# Binding an aromatic and basic surface on Pot1

A surface that mixes aromatic rings with charged side chains poses two problems at once: a binder must cover the rings while leaving the neighbouring charges with water or a suitable partner. Here that surface belongs to Protection of telomeres protein 1 (Pot1) from Schizosaccharomyces pombe, and the binder is a helical miniprotein of 93 residues. All structures and outcomes are computed, so statements about binding describe predicted interface quality, untested by experiment.

Target sequence: MSDSFSLLSQITPHQRCSFYAQVIKTWYSDKNFTLYVTDYTENELFFPMSPYTSSSRWRGPFGRFSIRCILWDEHDFYCRNYIKEGDYVVMKNVRTKIDHLGYLECILHGDSAKRYNMSIEKVDSEEPELNEIKSRKRLYVQN

Starting binder: SLEEEKFRLLEELKAIVLMILPAAGDDLSGDAKAMAMNFDKLSFEEKIEAGEMLKKELEKKKNESSEYKELYKELKELIPELKKIKKEMKENN

Modelled complex:
């Protein structure tokens, strides 16, 4: 399935999708690990991050450019001390859903039987697959 | 001006409140959730009260999630500034 990558602007609810993104924010809890990620493309179902959000808490794009990803079980354990803000990641075969407020989110649920070939991995910042994200970020910052 | 500062502080409060809903919505009391969902309809004083209520609820949960801890800290810093502006506006009337 090497050819099914999407831009975040192209993902829809209730599908499996794969994408590259930059991690803007992480949170952890006793239950899961949560990421906000962006590829600097806009999706109408994304949470509209307010421009009045404190820069100490948010260093990513404002508006509908970032999606929350909730990591459970083995994905939580693997990532919570490994994936950091600013890192680039590739997510494969992750599930999308609508939260109770109507916003799109990604879920990495437990999959011990490896039924869905679901994964998240850190991507080296010099990989060419990241060039479009970096280019769009540059345009976003200029505007 | 006092009105410009009031607007900015209230927009910062709104940004925090809107982040709390997706993060903690099912964990909030019914009263706190209702105030958060109707935030724009609240008066200046009611918005401060909503912030106080959410801060109090997040304080109880801050050790469960780094997100709740961050949101609590921001409310703890912001609410006193809002109260100061409210007092100054009353004194100038």

The target's strands present Lys25, Trp27, Tyr28, Tyr36, Arg68 and Asp99, and its loops present Asp30, Phe47, Met49, Tyr52, Arg57 and Leu101. The binder meets this surface mainly with helices 1 and 4. Each round changes the binder, starting from the best design so far, and is compared with that design.

## Helix 1 and the target's aromatic rings

Round 1 makes Leu18→Val + Met19→Leu + Glu64→Arg, and predicted affinity falls. Val18 still rests on target Phe47, and Arg64, in helix 3, keeps the backbone hydrogen bond to target Asp30. Met19 reaches target Trp27, Phe47 and Met49, whereas Leu19 reaches Trp27 and Tyr36. A flexible, unbranched chain may fit better here, but the changes are not tested separately.

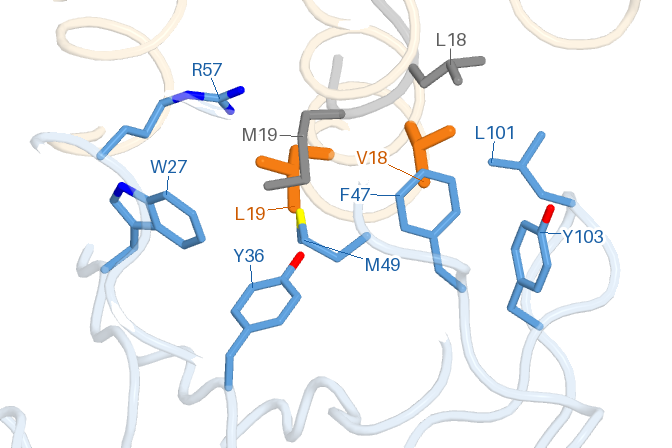
Met19→Leu and Leu18→Val near target Trp27, Tyr36, Phe47 and Met49, with old side chains gray, new ones orange and target residues blue. Only one of the repeated predictions is pictured each time, with dashes for its possible hydrogen bonds; the text follows the consensus of the predictions, so the two can differ.

In round 2, Ile16→Tyr is predicted to bind more weakly. The isoleucine only grazes target Arg57, and the tyrosine only grazes target Ser54, so the contacts do not explain the loss.

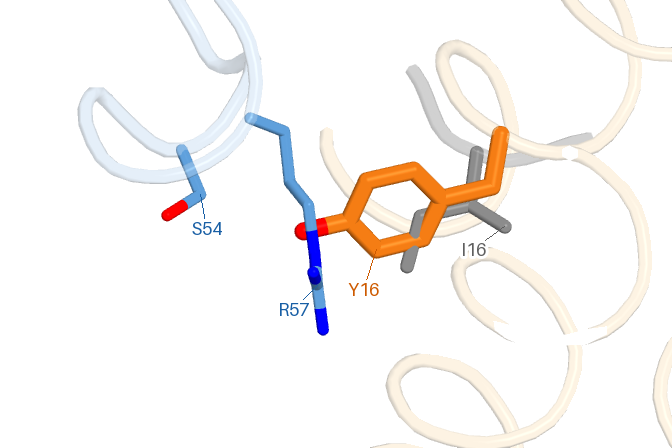
Ile16→Tyr beside target Ser54 and Arg57.

## Helices 3 and 4 along target Trp27 to Asp30

Round 3 tries Glu67→Lys, and computed binding goes down sharply. Glu67, in helix 4, lies against target Trp27, while the variant cannot be placed reliably on the target. A plausible cause is repulsion, since the change brings a positive charge to a site that already carries target Lys25 and Arg68.

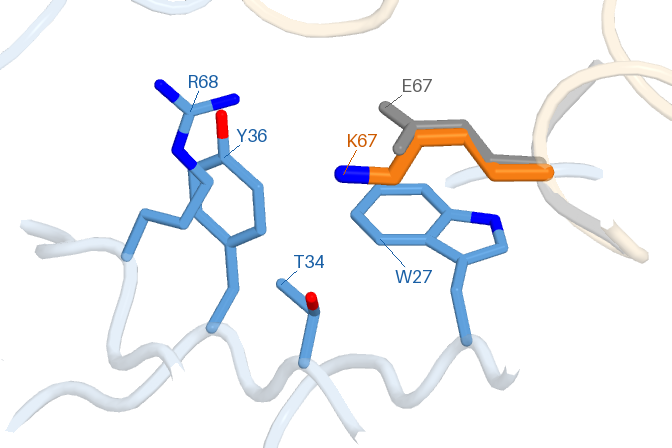
Glu67→Lys, overlaid on the earlier pose, with target Trp27, Tyr36 and Arg68.

With Phe7→Met + Leu21→Phe + Glu64→Leu in round 4, the design is predicted to bind far worse. Beforehand, Phe7 skims target Tyr52, Leu21 leans on target Leu101, and Glu64 pairs its backbone with that of target Asp30. No dependable model of the new complex emerges, so the responsible change is unknown.

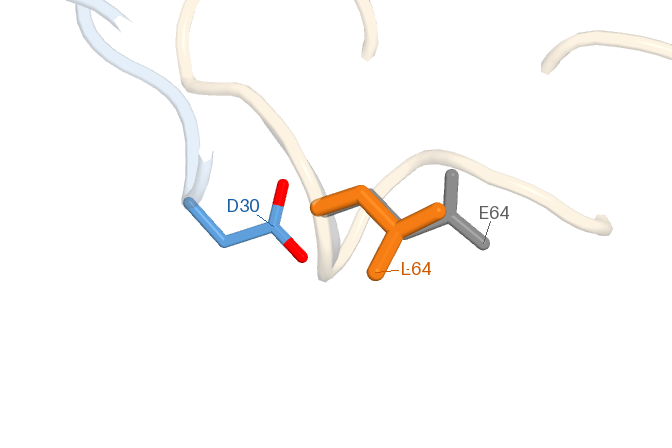
Glu64→Leu next to target Asp30.

Round 5, Glu11→Phe + Ser66→Asp + Glu67→Asp, is predicted to be strongly deleterious. The original residues contact target Tyr52, Tyr28 and Trp27, respectively, and the variant's placement is uncertain. Aspartate preserves the charge at binder position 67 with less reach, which might matter, although either accompanying change could also explain the result.

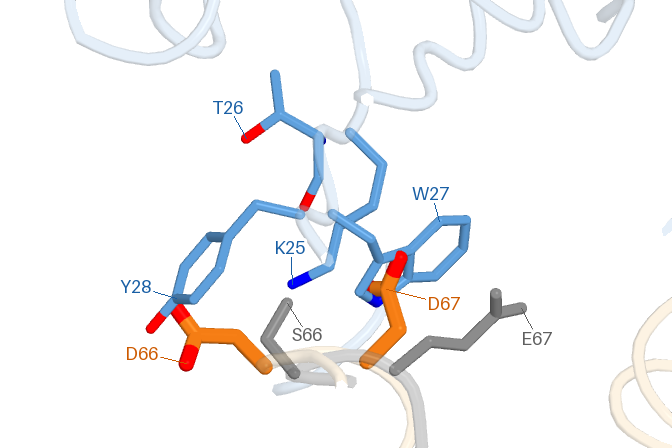
Glu67→Asp and Ser66→Asp, overlaid on the earlier pose, with target Lys25, Trp27 and Tyr28.

## Helix 1 beside target Arg68 and Leu101

Round 6 combines Glu12→Asp + Pro22→Trp + Tyr68→Leu, and predicted affinity falls steeply. Pro22 sits against target Arg68 and Leu101, Glu12 brushes target Tyr52, and the binder's own Tyr68 has no lasting target contact. The variant gives no trustworthy arrangement to interpret, and the starting design remains the best so far.

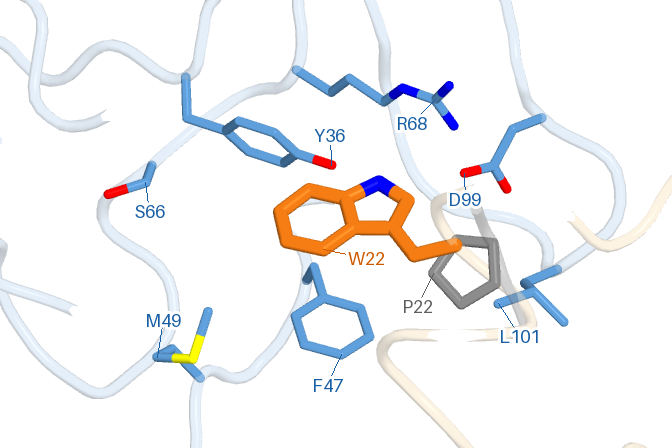
Pro22→Trp among target Tyr36, Phe47, Arg68 and Leu101.

Round 7 makes Pro22→Trp alone, and predicted affinity rises. Trp22 retains the proline's partners, extends to target Tyr36 and Phe47, and hydrogen-bonds to target Asp99 and, through its backbone, to target Arg68. Further hydrogen bonds join the backbone of binder Leu21 to target His100, and binder Glu67 to target Trp27 and Tyr36, although binder Met19 leaves target Trp27 and Phe47.

The gain plausibly comes from wider packing combined with polar bonding, and Trp22 is carried forward. The loss in round 6 therefore seems to involve Glu12→Asp, Tyr68→Leu or both.

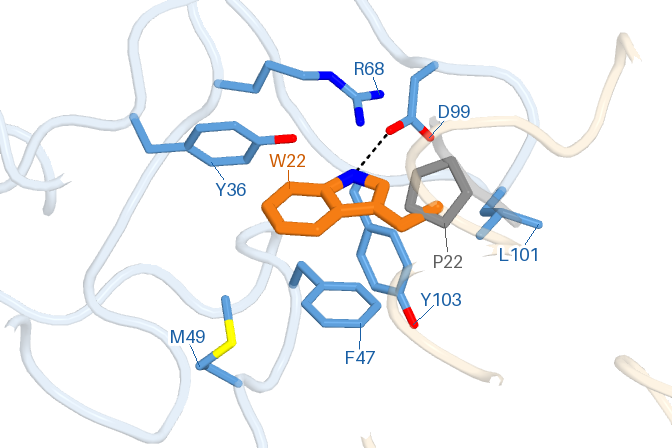
Pro22→Trp with target Tyr36, Phe47, Arg68, Asp99 and Leu101.

## The target's Tyr52 loop and Trp27

In round 8, Glu12→Asp + Ala15→Leu + Glu64→Asp is predicted to bind much more weakly. Ala15 nestles against target Tyr52, while Leu15 meets target Phe47, Ser50 and Thr53 instead. Asp12 stays peripheral, and Asp64 loses the backbone bond to target Asp30. Crowding at the loop and the missing bond are both possible causes.

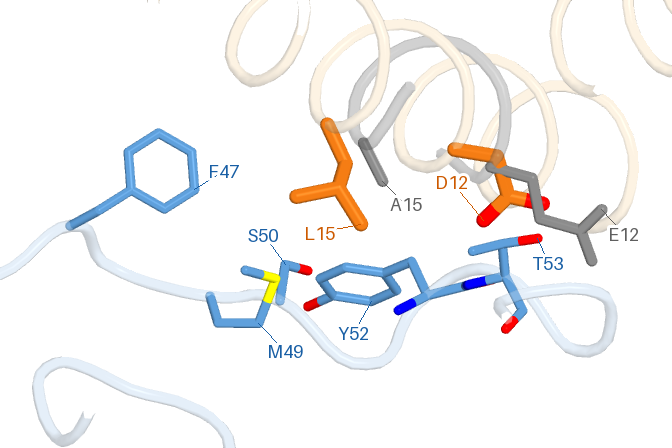
Ala15→Leu and Glu12→Asp near target Phe47, Ser50, Tyr52 and Thr53.

Round 9 introduces Glu70→Asn, and computed binding goes down. Glu70 lies on target Trp27, but the shorter, neutral asparagine holds no consistent contact. Hydrogen bonds from binder Trp22, Ser66 and Glu67 also disappear. Length, negative charge or both probably help here.

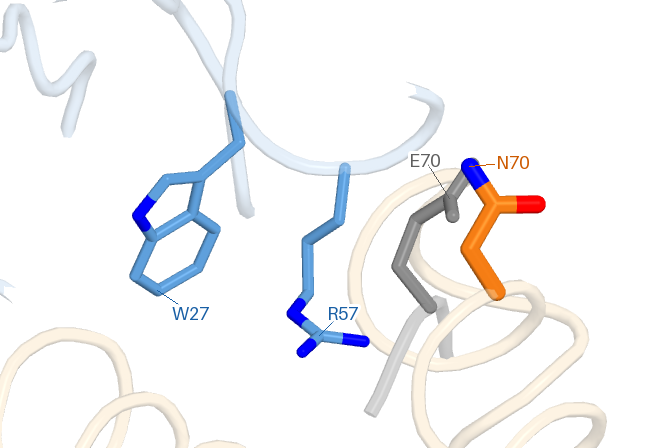
Glu70→Asn with target Trp27 and Arg57.

Glu11→Pro, in round 10, is predicted to be deleterious. Both residues touch target Tyr52. Elsewhere, binder Leu71 gains contact with target Arg57, and binder Trp22 loses its bond to target Asp99. Proline lacks the backbone NH that helices use for hydrogen bonding, so the cost may lie in disturbing helix 1.

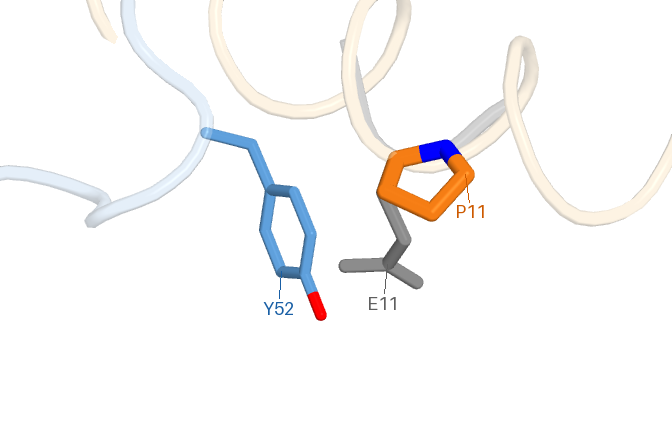
Glu11→Pro beside target Tyr52.

Round 11 brings Ala15→Ile + Glu67→Met + Lys73→Met, and predicted affinity falls a long way. Ile15 touches target Ser50 and Tyr52. Met67 spreads over target Lys25, Trp27 and Tyr36 but lacks the glutamate's hydrogen bonds, while Met73 removes a positive charge near target Arg57. The binder shifts, making new contacts but separating its Glu11 from target Tyr52 and breaking the bond to target His100. Extra hydrophobic surface appears not to compensate, though no single change can be blamed.

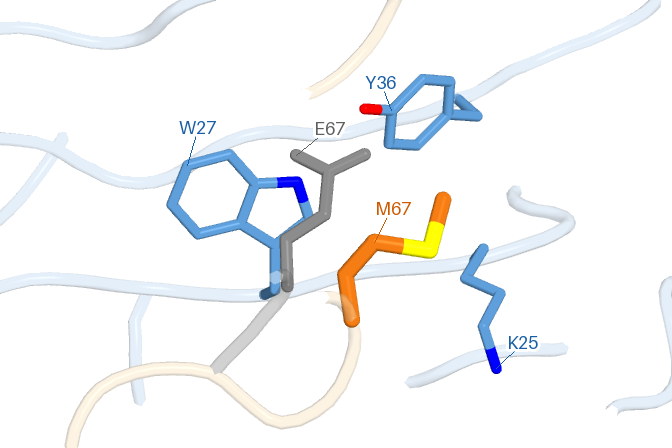
Glu67→Met with target Lys25, Trp27 and Tyr36.

For round 12 the change is Ala15→Asp, and the design is predicted to bind far worse. The alanine's methyl group faces target Tyr52, and with aspartate no convincing complex is found. Burying a carboxylate there would probably strip away its water without supplying a partner.

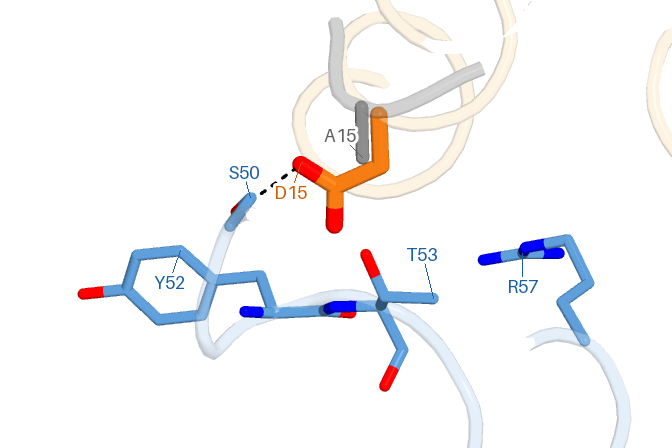
Ala15→Asp near target Ser50, Tyr52, Thr53 and Arg57.

## The strands bearing target Tyr28, Tyr36 and Arg68

Round 13, Ala23→Ser, is predicted to be neutral and is not kept. Alanine has only a glancing contact with target Arg68, and serine adds an equally faint one with target Tyr36. The hydrogen bonds from binder Trp22 to target Asp99 and binder Glu67 to target Trp27 vanish, suggesting that neither is essential.

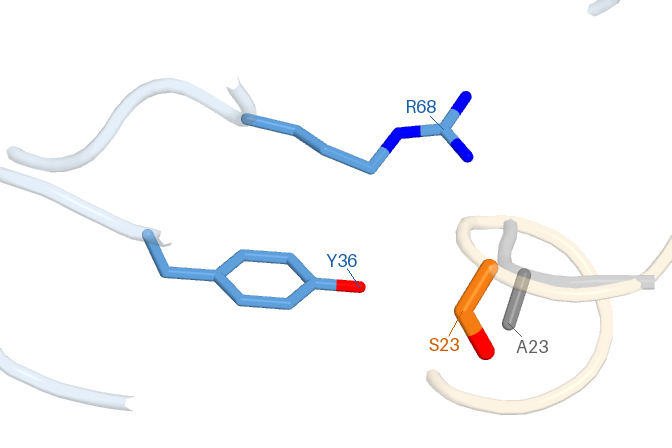
Ala23→Ser beside target Tyr36 and Arg68.

Round 14 makes Ser66→Lys, and computed binding stays about level. Binder Ser66 rests on target Tyr28 and hydrogen-bonds to its backbone, whereas lysine finds no steady partner. Some other contacts also lapse, but new packing of binder Met19 on target Lys25, and of binder Trp22 on target Trp58 and Ser66, may compensate. The round 7 design remains the best so far.

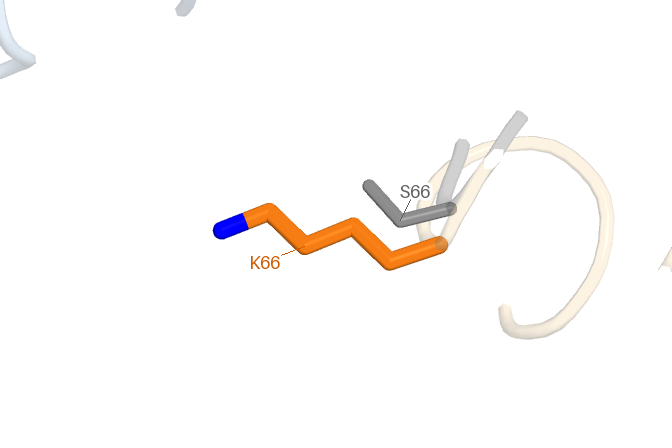
Ser66→Lys, with the old binder overlaid on the new pose.

In round 15, Trp22→Gln + Lys73→Glu + Glu88→Lys is predicted to bind more tightly. Gln22 hydrogen-bonds to target Tyr36 and Arg68 while still touching target Phe47. Binder Met19 returns from target Tyr36 to Trp27 and Phe47, and binder Glu67 exchanges its hydrogen bonds for a salt bridge with target Arg68. The slimmer amide may let these neighbours settle.

Neither Glu73 nor Lys88 contacts the target steadily, but replacing Lys73 may relieve repulsion from target Arg57. The credit cannot be divided, and all three changes are carried forward.

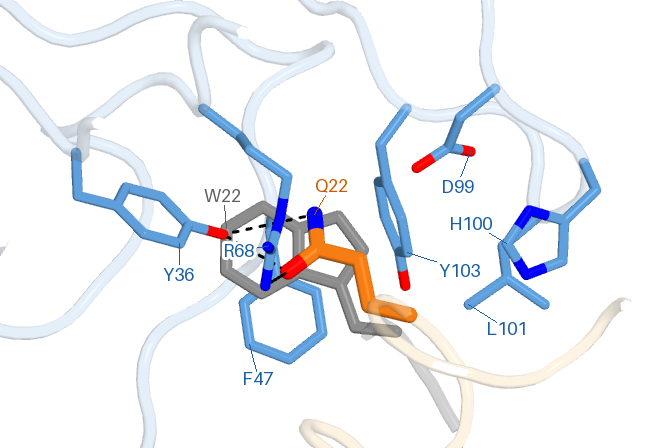
Trp22→Gln among target Tyr36, Phe47, Arg68 and Leu101.

Round 16 tries Gln22→Phe, and predicted affinity falls. The ring contacts target Tyr36, Phe47, Arg68, Leu101 and Tyr103, and the residue's backbone bonds to that arginine. However, the hydrogen bond to target Tyr36 goes, as do binder Glu67's salt bridge and binder Met19's contact with target Trp27. Since tryptophan improves on proline, bulk itself seems tolerable, and the likelier shortcoming is a side chain with no polar group.

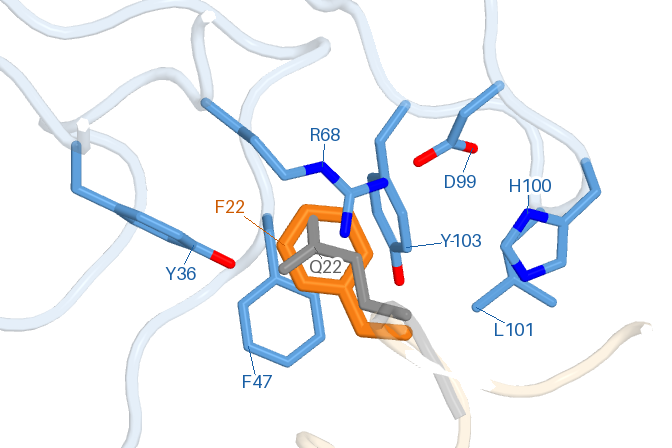
Gln22→Phe with target Tyr36, Phe47, Arg68, Leu101 and Tyr103.

## The whole interface

The best design overall comes from round 15. It differs from the start by Pro22→Gln + Lys73→Glu + Glu88→Lys and is predicted to bind far better, with a confidently modelled interface.

Final binder: SLEEEKFRLLEELKAIVLMILQAAGDDLSGDAKAMAMNFDKLSFEEKIEAGEMLKKELEKKKNESSEYKELYEELKELIPELKKIKKKMKENN

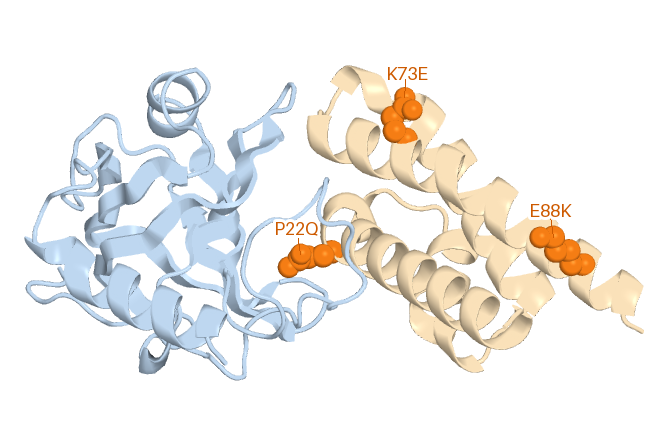
The final complex, with the target pale blue, the binder pale orange and side chains that differ from the start as orange spheres.

On binder helix 1, the predictions favor a side chain at position 22 that both packs and hydrogen-bonds, as glutamine does with target Tyr36 and Arg68. Around it, hydrophobic Leu18, Met19 and Leu21 cover target Trp27, Phe47, Met49 and Leu101, though none is tested alone. Binder position 15 appears to suit a small, uncharged residue, with the evidence on size coming only from combined changes.

On helix 4, they favor glutamates facing the target's positive charges: binder Glu67 with target Arg68, Glu70 with target Lys25, and the untested Glu74 with target Arg57. The first two also contact target Trp27. Binder Glu64 and Ser66 add backbone bonds to target Asp30 and Tyr28, although the serine appears replaceable. The predictions disfavor lysine at binder position 67, aspartate at 15, asparagine at 70, proline at 11, tyrosine at 16, and trading the amide at 22 for a purely hydrophobic ring.